# Shaping an antibody against a Gryllotalpicola LuxR regulator

A lone tyrosine stands out among the helices and loops of this site on a LuxR family transcriptional regulator from Gryllotalpicola. The binder is an antibody Fv. Every structure and binding outcome here is computed rather than measured.

Target sequence: MPEPHDDYDLTGRELQILGLLAHGLTAAAIGRYLRISDRTVRKHLENSYRKLHCSDRLVAVDRARAAGLLPKLPIVPPSAEARES

Starting antibody: VH: DVQLQESGPSLVKPSQTLSLTCSVTGDTDLPFFLSWIRKFPGNRLEYMGYVFFTLTTYYNPSLKSRISITRDTSKNQYYLDLNSVTTEDTATYYCANANFNYWGQGTLVTVSA VL: DIVLTQSPATLSVTPGNSVSLSCRASQSGDLTIHWYQQKSHESPRLLIKANSRRVSGIPSRFSGSGSGTDFTLSINSVETEDFGMYFCQQFDGLPFTFGGGTKLEIK

Predicted starting complex, target first:
């Protein structure tokens, strides 16, 4: 097995949320999209920032991209808007 | 640990549709996005496209009229369809996760009459 | 598309010696380059991500460097298991693109 790596130990859910954040979604929109509460999204982000050693979303996204954890993806309207119910 | 495995026919006739499945097994969350990559004879690699966990797709413009990448949300399986194949589509096809740190073993698809 | 040009196409080396593999990009900028090893009949194995970050489990004899348009994979004291193909890949612009590869072979 590979040795432990400093992918900052981000979970798959944390990477999903960071990826959506990088595409400009608010925590509320991310929560609606993932069908979890806004509070849960913010908790995942807090954990991600701690793991990335930062407190700012722009720094978090930049650091994750610099580490090769987030590729550049086209900005895409999230289908969460289609689920407004 | 996440494991990826490609499956599908190894021989396809020209003008038919090449259809492959990537099965994702192992622990934890669905991949952020799932990519298809192919390797031609002569060791040239080509990125084909991805499907994002929101079902949004990207296709390499070189393939966009022929390619479809989809996901079965209930089975943790991903599909590649490549229409109207020619012998130039003979290659080993791989699926890979978002960070490209997990790749399937690859499946050789030969296109010939 | 961002074109990655790898050189040399083939590099012959006696085990124990050190080598450097080159990857040059057609566009300048803050590119994110990944390096892969692919041995016969195997899938690509990610060695280095983001220009210089070695993946866990990859031996320390592998290192990556470079910026701008010029990127290098270095292998200190090549071992017999290191022979095979090496590819660079850019992870910044769609479509993601790969270099043409360098074959590392025994001299």
């Amino acid at each position: 097995m590979p040795e432990p790596h400093d992918d900052y130990d981000l979970t798959g859910r944390e990477l999903q949320i960071l990826g959506l954040l990088a595409h400009g979604l608010t925590a509320a929109a991310i929560g609606r999209y993932l069908r979890i509460s806004d509070r849960t999204v913010r908790k995942h982000l807090e954990n991600s920032y701690r793991k990335l050693h930062c407190s700012d979303r722009l720094v978090a996204v930049d650091r994750a991209r610099a580490a090769g954890l987030l590729p550049k993806l086209p900005i895409v309207p999230p289908s969460a808007e289609a689920r407004e119910s | 640990d996440v494991q990826l495995q490609e499956s599908g026919p190894s021989l396809v006739k020209p003008s038919q549709t090449l259809s492959l499945t990537c099965s994702v097994t192992g622990d934890t969350d669905l991949p952020f996005f799932l990519s298809w990559i192919r390797k031609f004879p002569g060791n040239r690699l080509e990125y084909m496209g991805y499907v994002f966990f929101t079902l949004t797709t990207y296709y390499n413009p070189s393939l966009k009229s022929r390619i479809s990448i989809t996901r079965d949300t209930s089975k943790n399986q991903y599909y590649l369809d490549l229409n109207s194949v020619t012998t130039e589509d003979t290659a080993t096809y791989y699926c890979a996760n978002a960070n490209f740190n997990y790749w399937g073993q690859g499946t050789l698809v030969t296109v010939s009459a | 598309d961002i074109v990655l040009t790898q050189s040399p196409a083939t590099l012959s080396v006696t085990p124990g010696n050190s080598v450097s593999l080159s990857c040059r990009a057609s566009q300048s900028g803050d590119l994110t380059i990944h390096w892969y090893q692919q041995k016969s009949h195997e899938s690509p194995r990610l060695l280095i991500k983001a220009n210089s970050r070695r993946v866990s489990g990859i031996p320390s004899r592998f290192s990556g460097s470079g910026s701008g348009t010029d990127f290098t994979l270095s292998i200190n004291s090549v071992e017999t298991e290191d022979f095979g193909m090496y590819f660079c890949q850019q992870f910044d612009g769609l479509p993601f693109t790969f270099g043409g590869g360098t074959k590392l072979e025994i001299k």

Numbering runs sequentially along each chain. Antibody residues are marked heavy or light, and all others belong to the target. Each candidate is built on and compared with the baseline, the best design so far.

## The rim and the central loops

Problem: Is heavy T54L + light D92L predicted to bind less well than the starting design? Heavy T54 grazes Y33 and S79, and light D92 forms a salt bridge with K72.

Solution: No, comparable binding is predicted, and the baseline stays. Neither leucine finds a steady partner, suggesting that the salt bridge contributes little here.

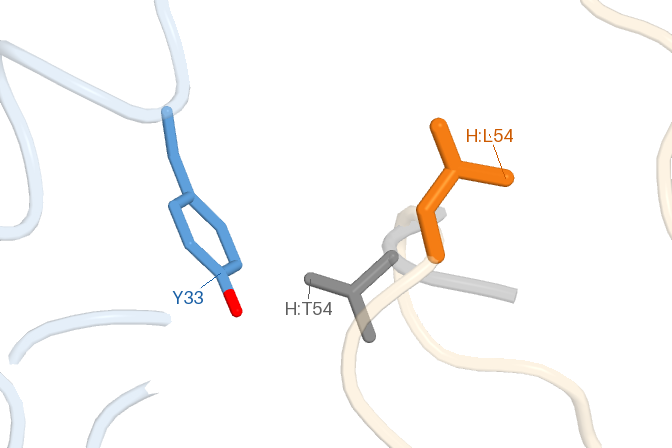
Heavy T54L beside Y33, with the old side chain gray, the new one orange and target residues blue. Here and below, any dashes link polar atoms that lie close in one sampled model; the text follows the consensus of the predictions, so the two can differ.

Problem: Is the predicted interaction likely to be reinforced by heavy N99Y + light F91W? Heavy N99 brushes G68 and L69, while light F91 rests on P71.

Solution: No, it is likely undermined, and both changes are dropped. No reliable pose emerges. Two larger side chains may crowd this target loop, but neither can be singled out.

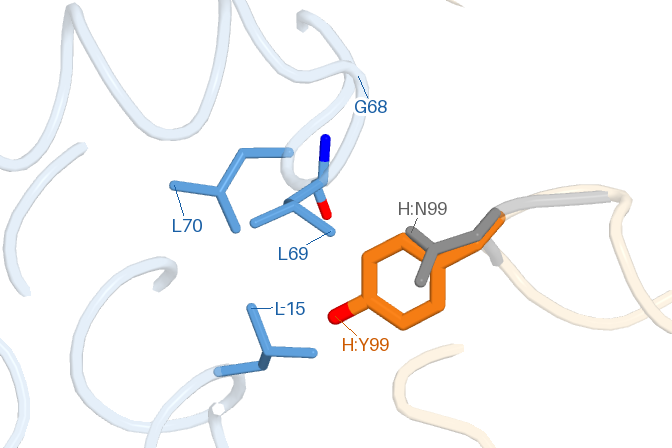
Heavy N99Y, overlaid on the baseline pose, near L15, G68, L69 and L70.

## Heavy CDR2 and the flanking loops

Problem: In the model, does heavy F53L + light T32V tighten or loosen the complex? Heavy F53 lies against L20 and Y33, and light T32 just reaches R65.

Solution: It tightens the modelled complex greatly, and both changes enter the baseline. Heavy L53 contacts Q16 as well as L20 and Y33, while light V32 skims R65, A66 and G68. The pose shifts: heavy Y50 loosens from L73, heavy F52 meets G19, heavy T54 hydrogen-bonds to Y33, and heavy L55 settles on H23. A smaller hydrophobic side chain may let heavy CDR2 seat more closely, though the valine could share the credit.

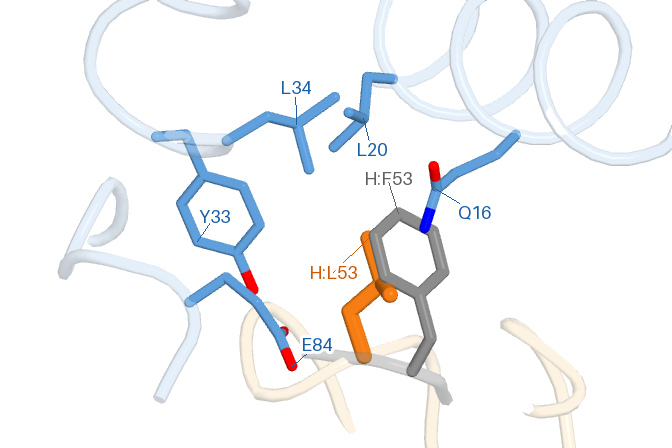
Heavy F53L among Q16, L20, Y33, L34 and E84.

Problem: For predicted binding, is heavy L30F + light D92Y an upgrade or a downgrade? Heavy L30 has no steady contact, and light D92 now forms salt bridges with R65 and K72.

Solution: A predicted downgrade, so the baseline holds. Heavy F30 only grazes Q16, and light Y92 trades the bridges for glancing contacts. Heavy F32, L53 and L55 lose packing on L70, Q16 and H23, respectively, so the pair may unsettle the wider fit.

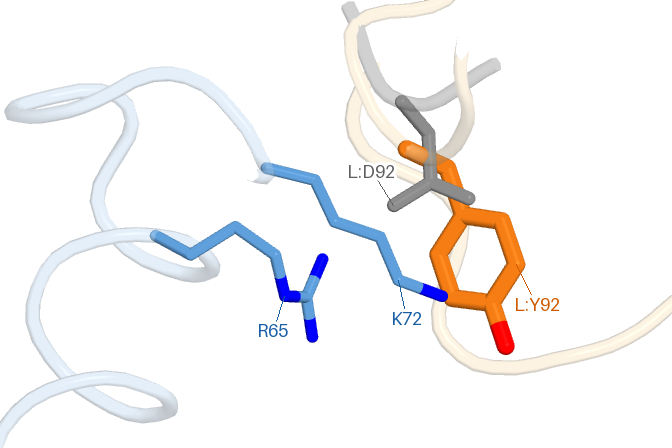
Light D92Y beside R65 and K72.

Problem: Should heavy L53S + light R54L be considered a predicted downgrade? Heavy L53 sits against Q16, L20 and Y33, while light R54 has no steady partner.

Solution: Yes, a predicted downgrade, and neither is kept. Heavy S53 retains only Y33, and heavy L55 moves from H23 to L25. Light L54 gains packing and a backbone hydrogen bond at H5, and light L94 meets P74. These gains apparently cannot offset serine's shorter, more polar side chain.

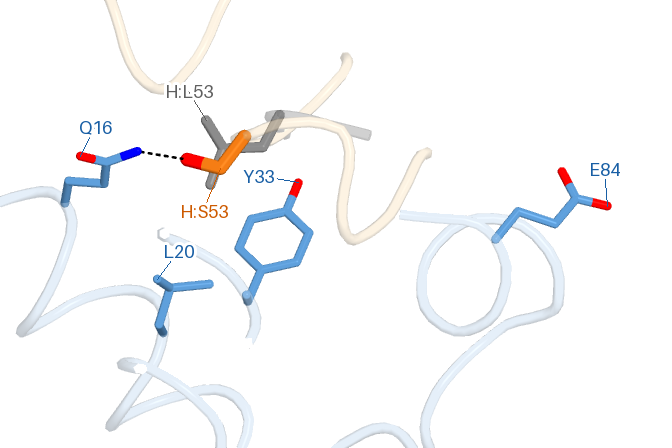
Heavy L53S near Q16, L20, Y33 and E84.

Problem: Is heavy L34W + heavy T54N expected to bind less well than the baseline? Heavy L34 makes no steady target contact. Heavy T54 hydrogen-bonds twice to Y33 and once to the R83 backbone.

Solution: Yes, weaker binding is predicted, and the baseline stands. Heavy N54 keeps only the backbone bond to Y33, and heavy L55 loses its own. Threonine's hydroxyl may suit the shifted pose, although heavy W34, still without a partner, could disturb the antibody internally.

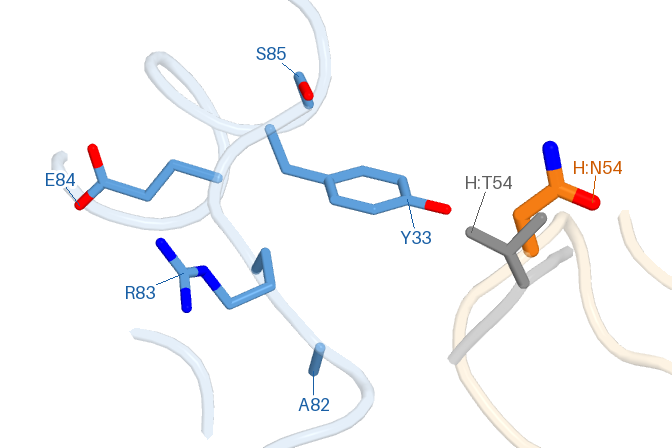
Heavy T54N with Y33, A82, R83, E84 and S85.

## The central loops and CDR1 of each chain

Problem: Is the predicted interaction likely to be reinforced by heavy Y50D + heavy N99D? Heavy Y50 skims L73 and P74, and heavy N99 skims G68 and L69.

Solution: No, it is likely severely undermined, and both are discarded. The model finds no dependable pose. Placing two negative charges beside a largely nonpolar loop is plausibly costly.

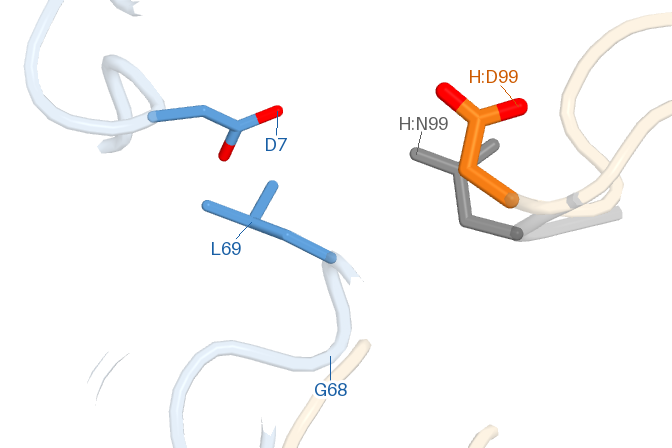
Heavy N99D, overlaid on the baseline pose, near D7, G68 and L69.

Problem: In the model, does light D30K + light F91A tighten or loosen the complex? Light D30 makes a backbone hydrogen bond to R65, and light F91 covers G68, L70 and P71.

Solution: It loosens the modelled complex greatly, so the baseline remains. Light K30 has no steady partner, and light A91 merely brushes K72. Heavy D29 gains a salt bridge with R13, but heavy CDR2 loses contacts at Q16, H23 and Y33. Alanine probably leaves a gap where the ring supported the target loop.

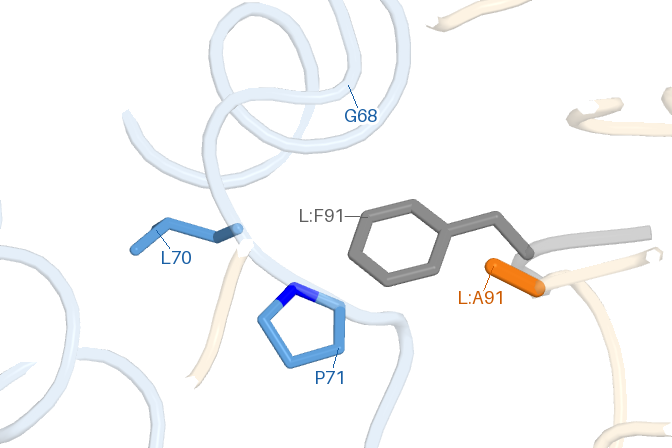
Light F91A facing G68, L70 and P71.

Problem: For predicted binding, is heavy F32Y + light D92L an upgrade or a downgrade? Heavy F32 nestles against L15, Q16 and L70, while light D92 pairs with R65 and K72.

Solution: A large predicted downgrade, and neither carries forward. Heavy Y32 trades L15 for G19, and light L92 only grazes K72. The pose shifts, pulling heavy L55 and T56 off H23. Since light D92L was tolerated earlier, albeit in another pose, the added hydroxyl in a greasy patch is the likelier cause.

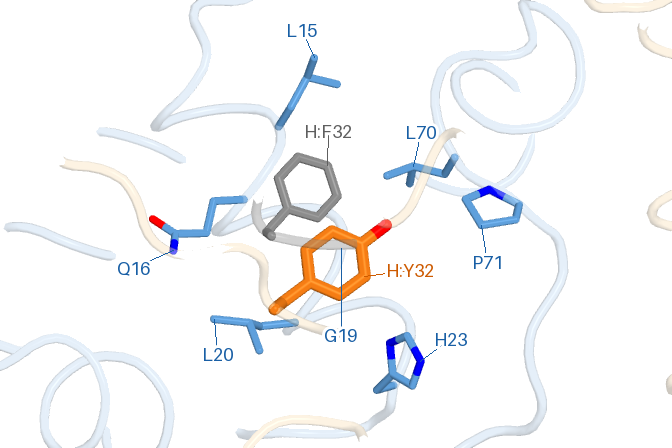
Heavy F32Y among L15, Q16, G19, L20, H23, L70 and P71.

Problem: Should heavy L30F + heavy F33L be considered a predicted downgrade? Heavy L30 lacks a steady partner, and heavy F33 leans on P71 and L73.

Solution: No, a predicted upgrade, and both join the baseline. Heavy F30 lies on G12, and heavy L33 keeps P71. Heavy Y50 and F52 take up L73, while heavy T56 reaches P74. The leucine may make room for its neighbors. Heavy L30F fared worse alongside light D92Y, so context appears to matter.

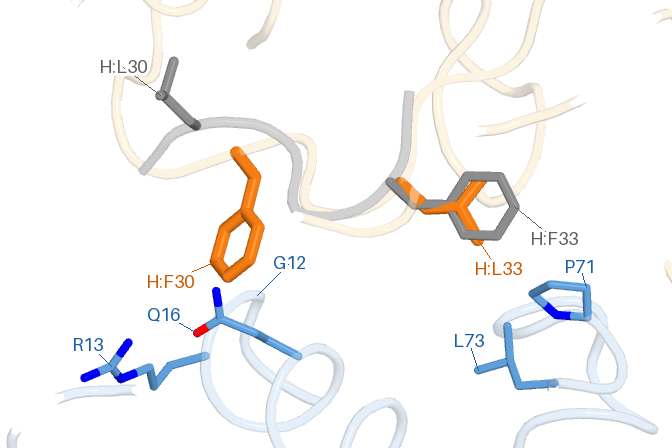
Heavy F33L and heavy L30F with G12, R13, Q16, P71 and L73.

Problem: Is heavy P31A + heavy F100Y + light D92Y predicted to bind less well than the baseline? Neither heavy residue steadily touches the target, while light D92 bridges to R65 and K72.

Solution: No, better binding is expected, and all three enter the baseline. Heavy A31 and Y100 still lack steady contacts, and light Y92 only brushes K72. Heavy D29 gains G12, and heavy F30 gains T11 and L15, although packing is lost at L73, A66 and G68. Removing proline may let heavy CDR1 settle against the helix, but no change is tested alone.

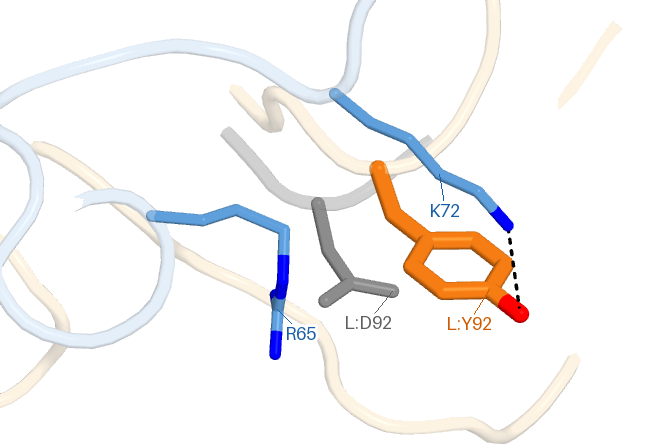
Light D92Y next to R65 and K72.

## The CDR1 and CDR2 surfaces

Problem: Is the predicted interaction likely to be reinforced by heavy F30I + light R53N? Heavy F30 spans T11, G12 and L15. Light R53 rests on A67 and hydrogen-bonds to the D6 backbone.

Solution: No, it is likely left much as is, and the baseline holds. Heavy I30 only grazes G12, and light N53 only D6. Light F91 picks up G68 and L70, which may compensate.

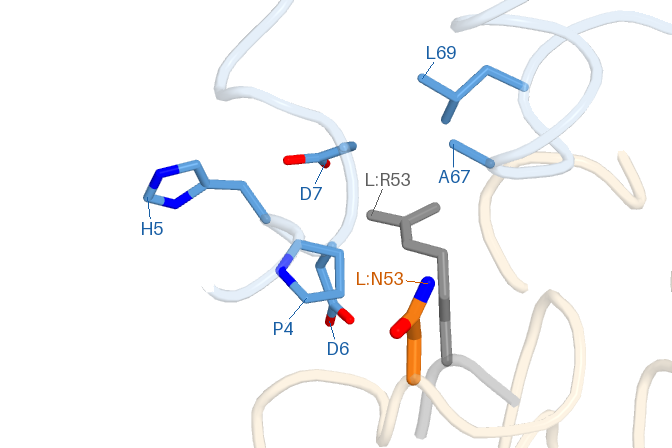
Light R53N near P4, H5, D6, D7, A67 and L69.

Problem: In the model, does heavy F52S + light R54H tighten or loosen the complex? Heavy F52 contacts G19, L20, H23 and L73, while light R54 just reaches E3.

Solution: It loosens the modelled complex greatly, and both are rejected. No trustworthy pose remains. Losing the ring that spans a target helix and loop is the likelier cause.

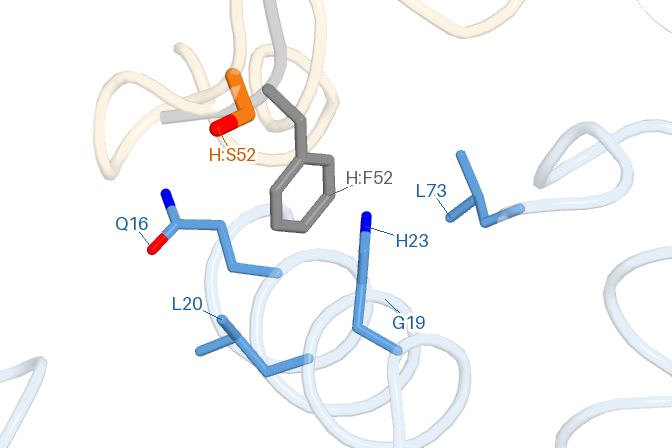
Heavy F52S, overlaid on the baseline pose, with Q16, G19, L20, H23 and L73.

Problem: For predicted binding, is heavy T56S + light D30K an upgrade or a downgrade? Heavy T56 both packs against and hydrogen-bonds to H23, and light D30 skims R65.

Solution: Neither; a sideways move is predicted, and the baseline stays. Heavy S56 preserves the hydrogen bond, so a hydroxyl seems sufficient. Light K30 forms a salt bridge with D62, and heavy Y50 regains L73. The tolerated lysine points toward light F91A as the cause of the earlier large drop.

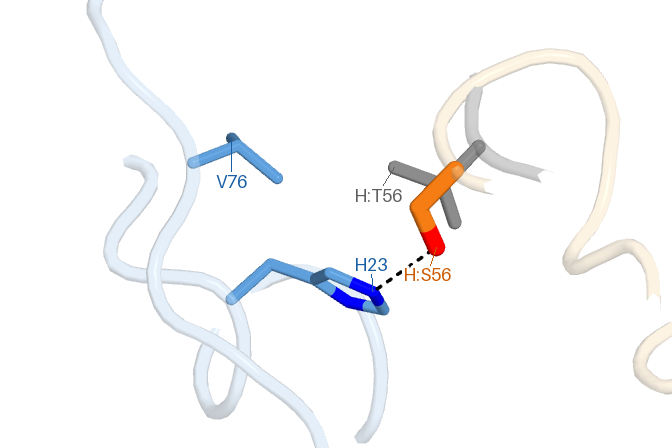
Heavy T56S beside H23 and V76.

Problem: Should heavy D29S + heavy L53I + light R54Y be considered a predicted downgrade? Heavy D29 touches G12 and makes a backbone hydrogen bond to Q16. Heavy L53 contacts Q16, L20 and Y33, and light R54 grazes E3.

Solution: Yes, a large predicted downgrade, and none is kept. Heavy S29 retains G12 and bonds to the R13 backbone, while light Y54 has no steady partner. Heavy I53 holds only L20, heavy T54 trades a Y33 hydrogen bond for packing, and contacts with T11 and P71 lapse despite gains at L73. Isoleucine's branching near the backbone may fit poorly, though the other changes could contribute.

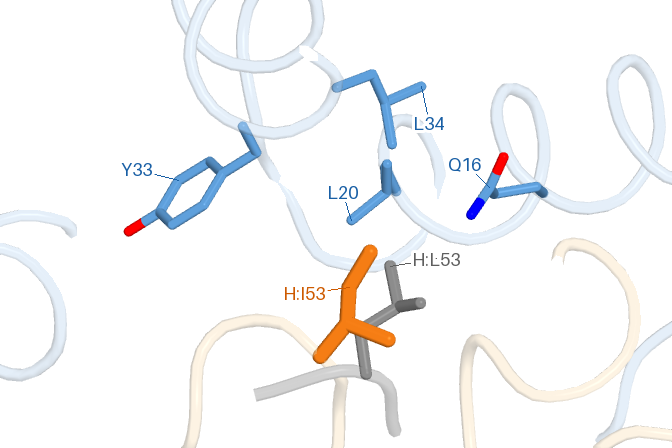
Heavy L53I among Q16, L20, Y33 and L34.

## The whole interface

The best design carries heavy L30F + P31A + F33L + F53L + F100Y and light T32V + D92Y. It is predicted to bind far better than the start, with a confidently modelled interface.

Final antibody: VH: DVQLQESGPSLVKPSQTLSLTCSVTGDTDFAFLLSWIRKFPGNRLEYMGYVFLTLTTYYNPSLKSRISITRDTSKNQYYLDLNSVTTEDTATYYCANANYNYWGQGTLVTVSA VL: DIVLTQSPATLSVTPGNSVSLSCRASQSGDLVIHWYQQKSHESPRLLIKANSRRVSGIPSRFSGSGSGTDFTLSINSVETEDFGMYFCQQFYGLPFTFGGGTKLEIK

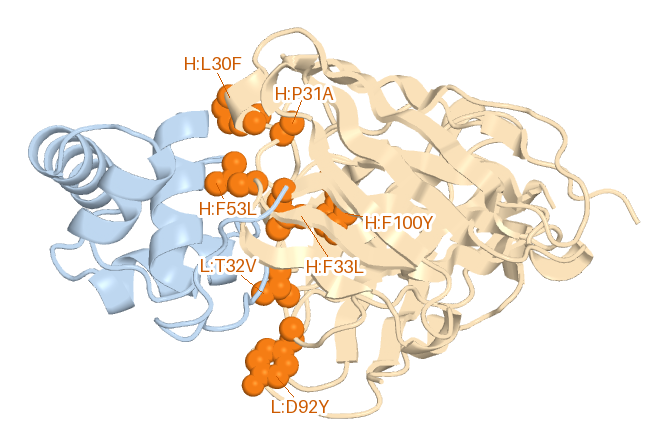
The final complex, with the target pale blue, the antibody pale orange and changed side chains as orange spheres.

The predictions favor a hydrophobic core: phenylalanine at heavy 32 against L15 and L70, phenylalanine at heavy 52 across G19, L20, H23 and L73, and leucine at heavy 53 against Q16, L20 and Y33. On P71, they favor leucine at heavy 33 and phenylalanine at light 91, with light F96 alongside. Small hydroxyl side chains suit heavy 54 and 56, bonding to Y33 and H23, with heavy L55 packing on both.

Salt bridges from light 92 appear dispensable, and heavy 30 and light 30 and 53 allow some variation. Since changes come in groups, the cautions are inferences: avoid shrinking heavy F52 or light F91, adding a hydroxyl to heavy F32, replacing heavy L53 with serine or isoleucine, or placing extra bulk or negative charge against the loop from G68 to P74.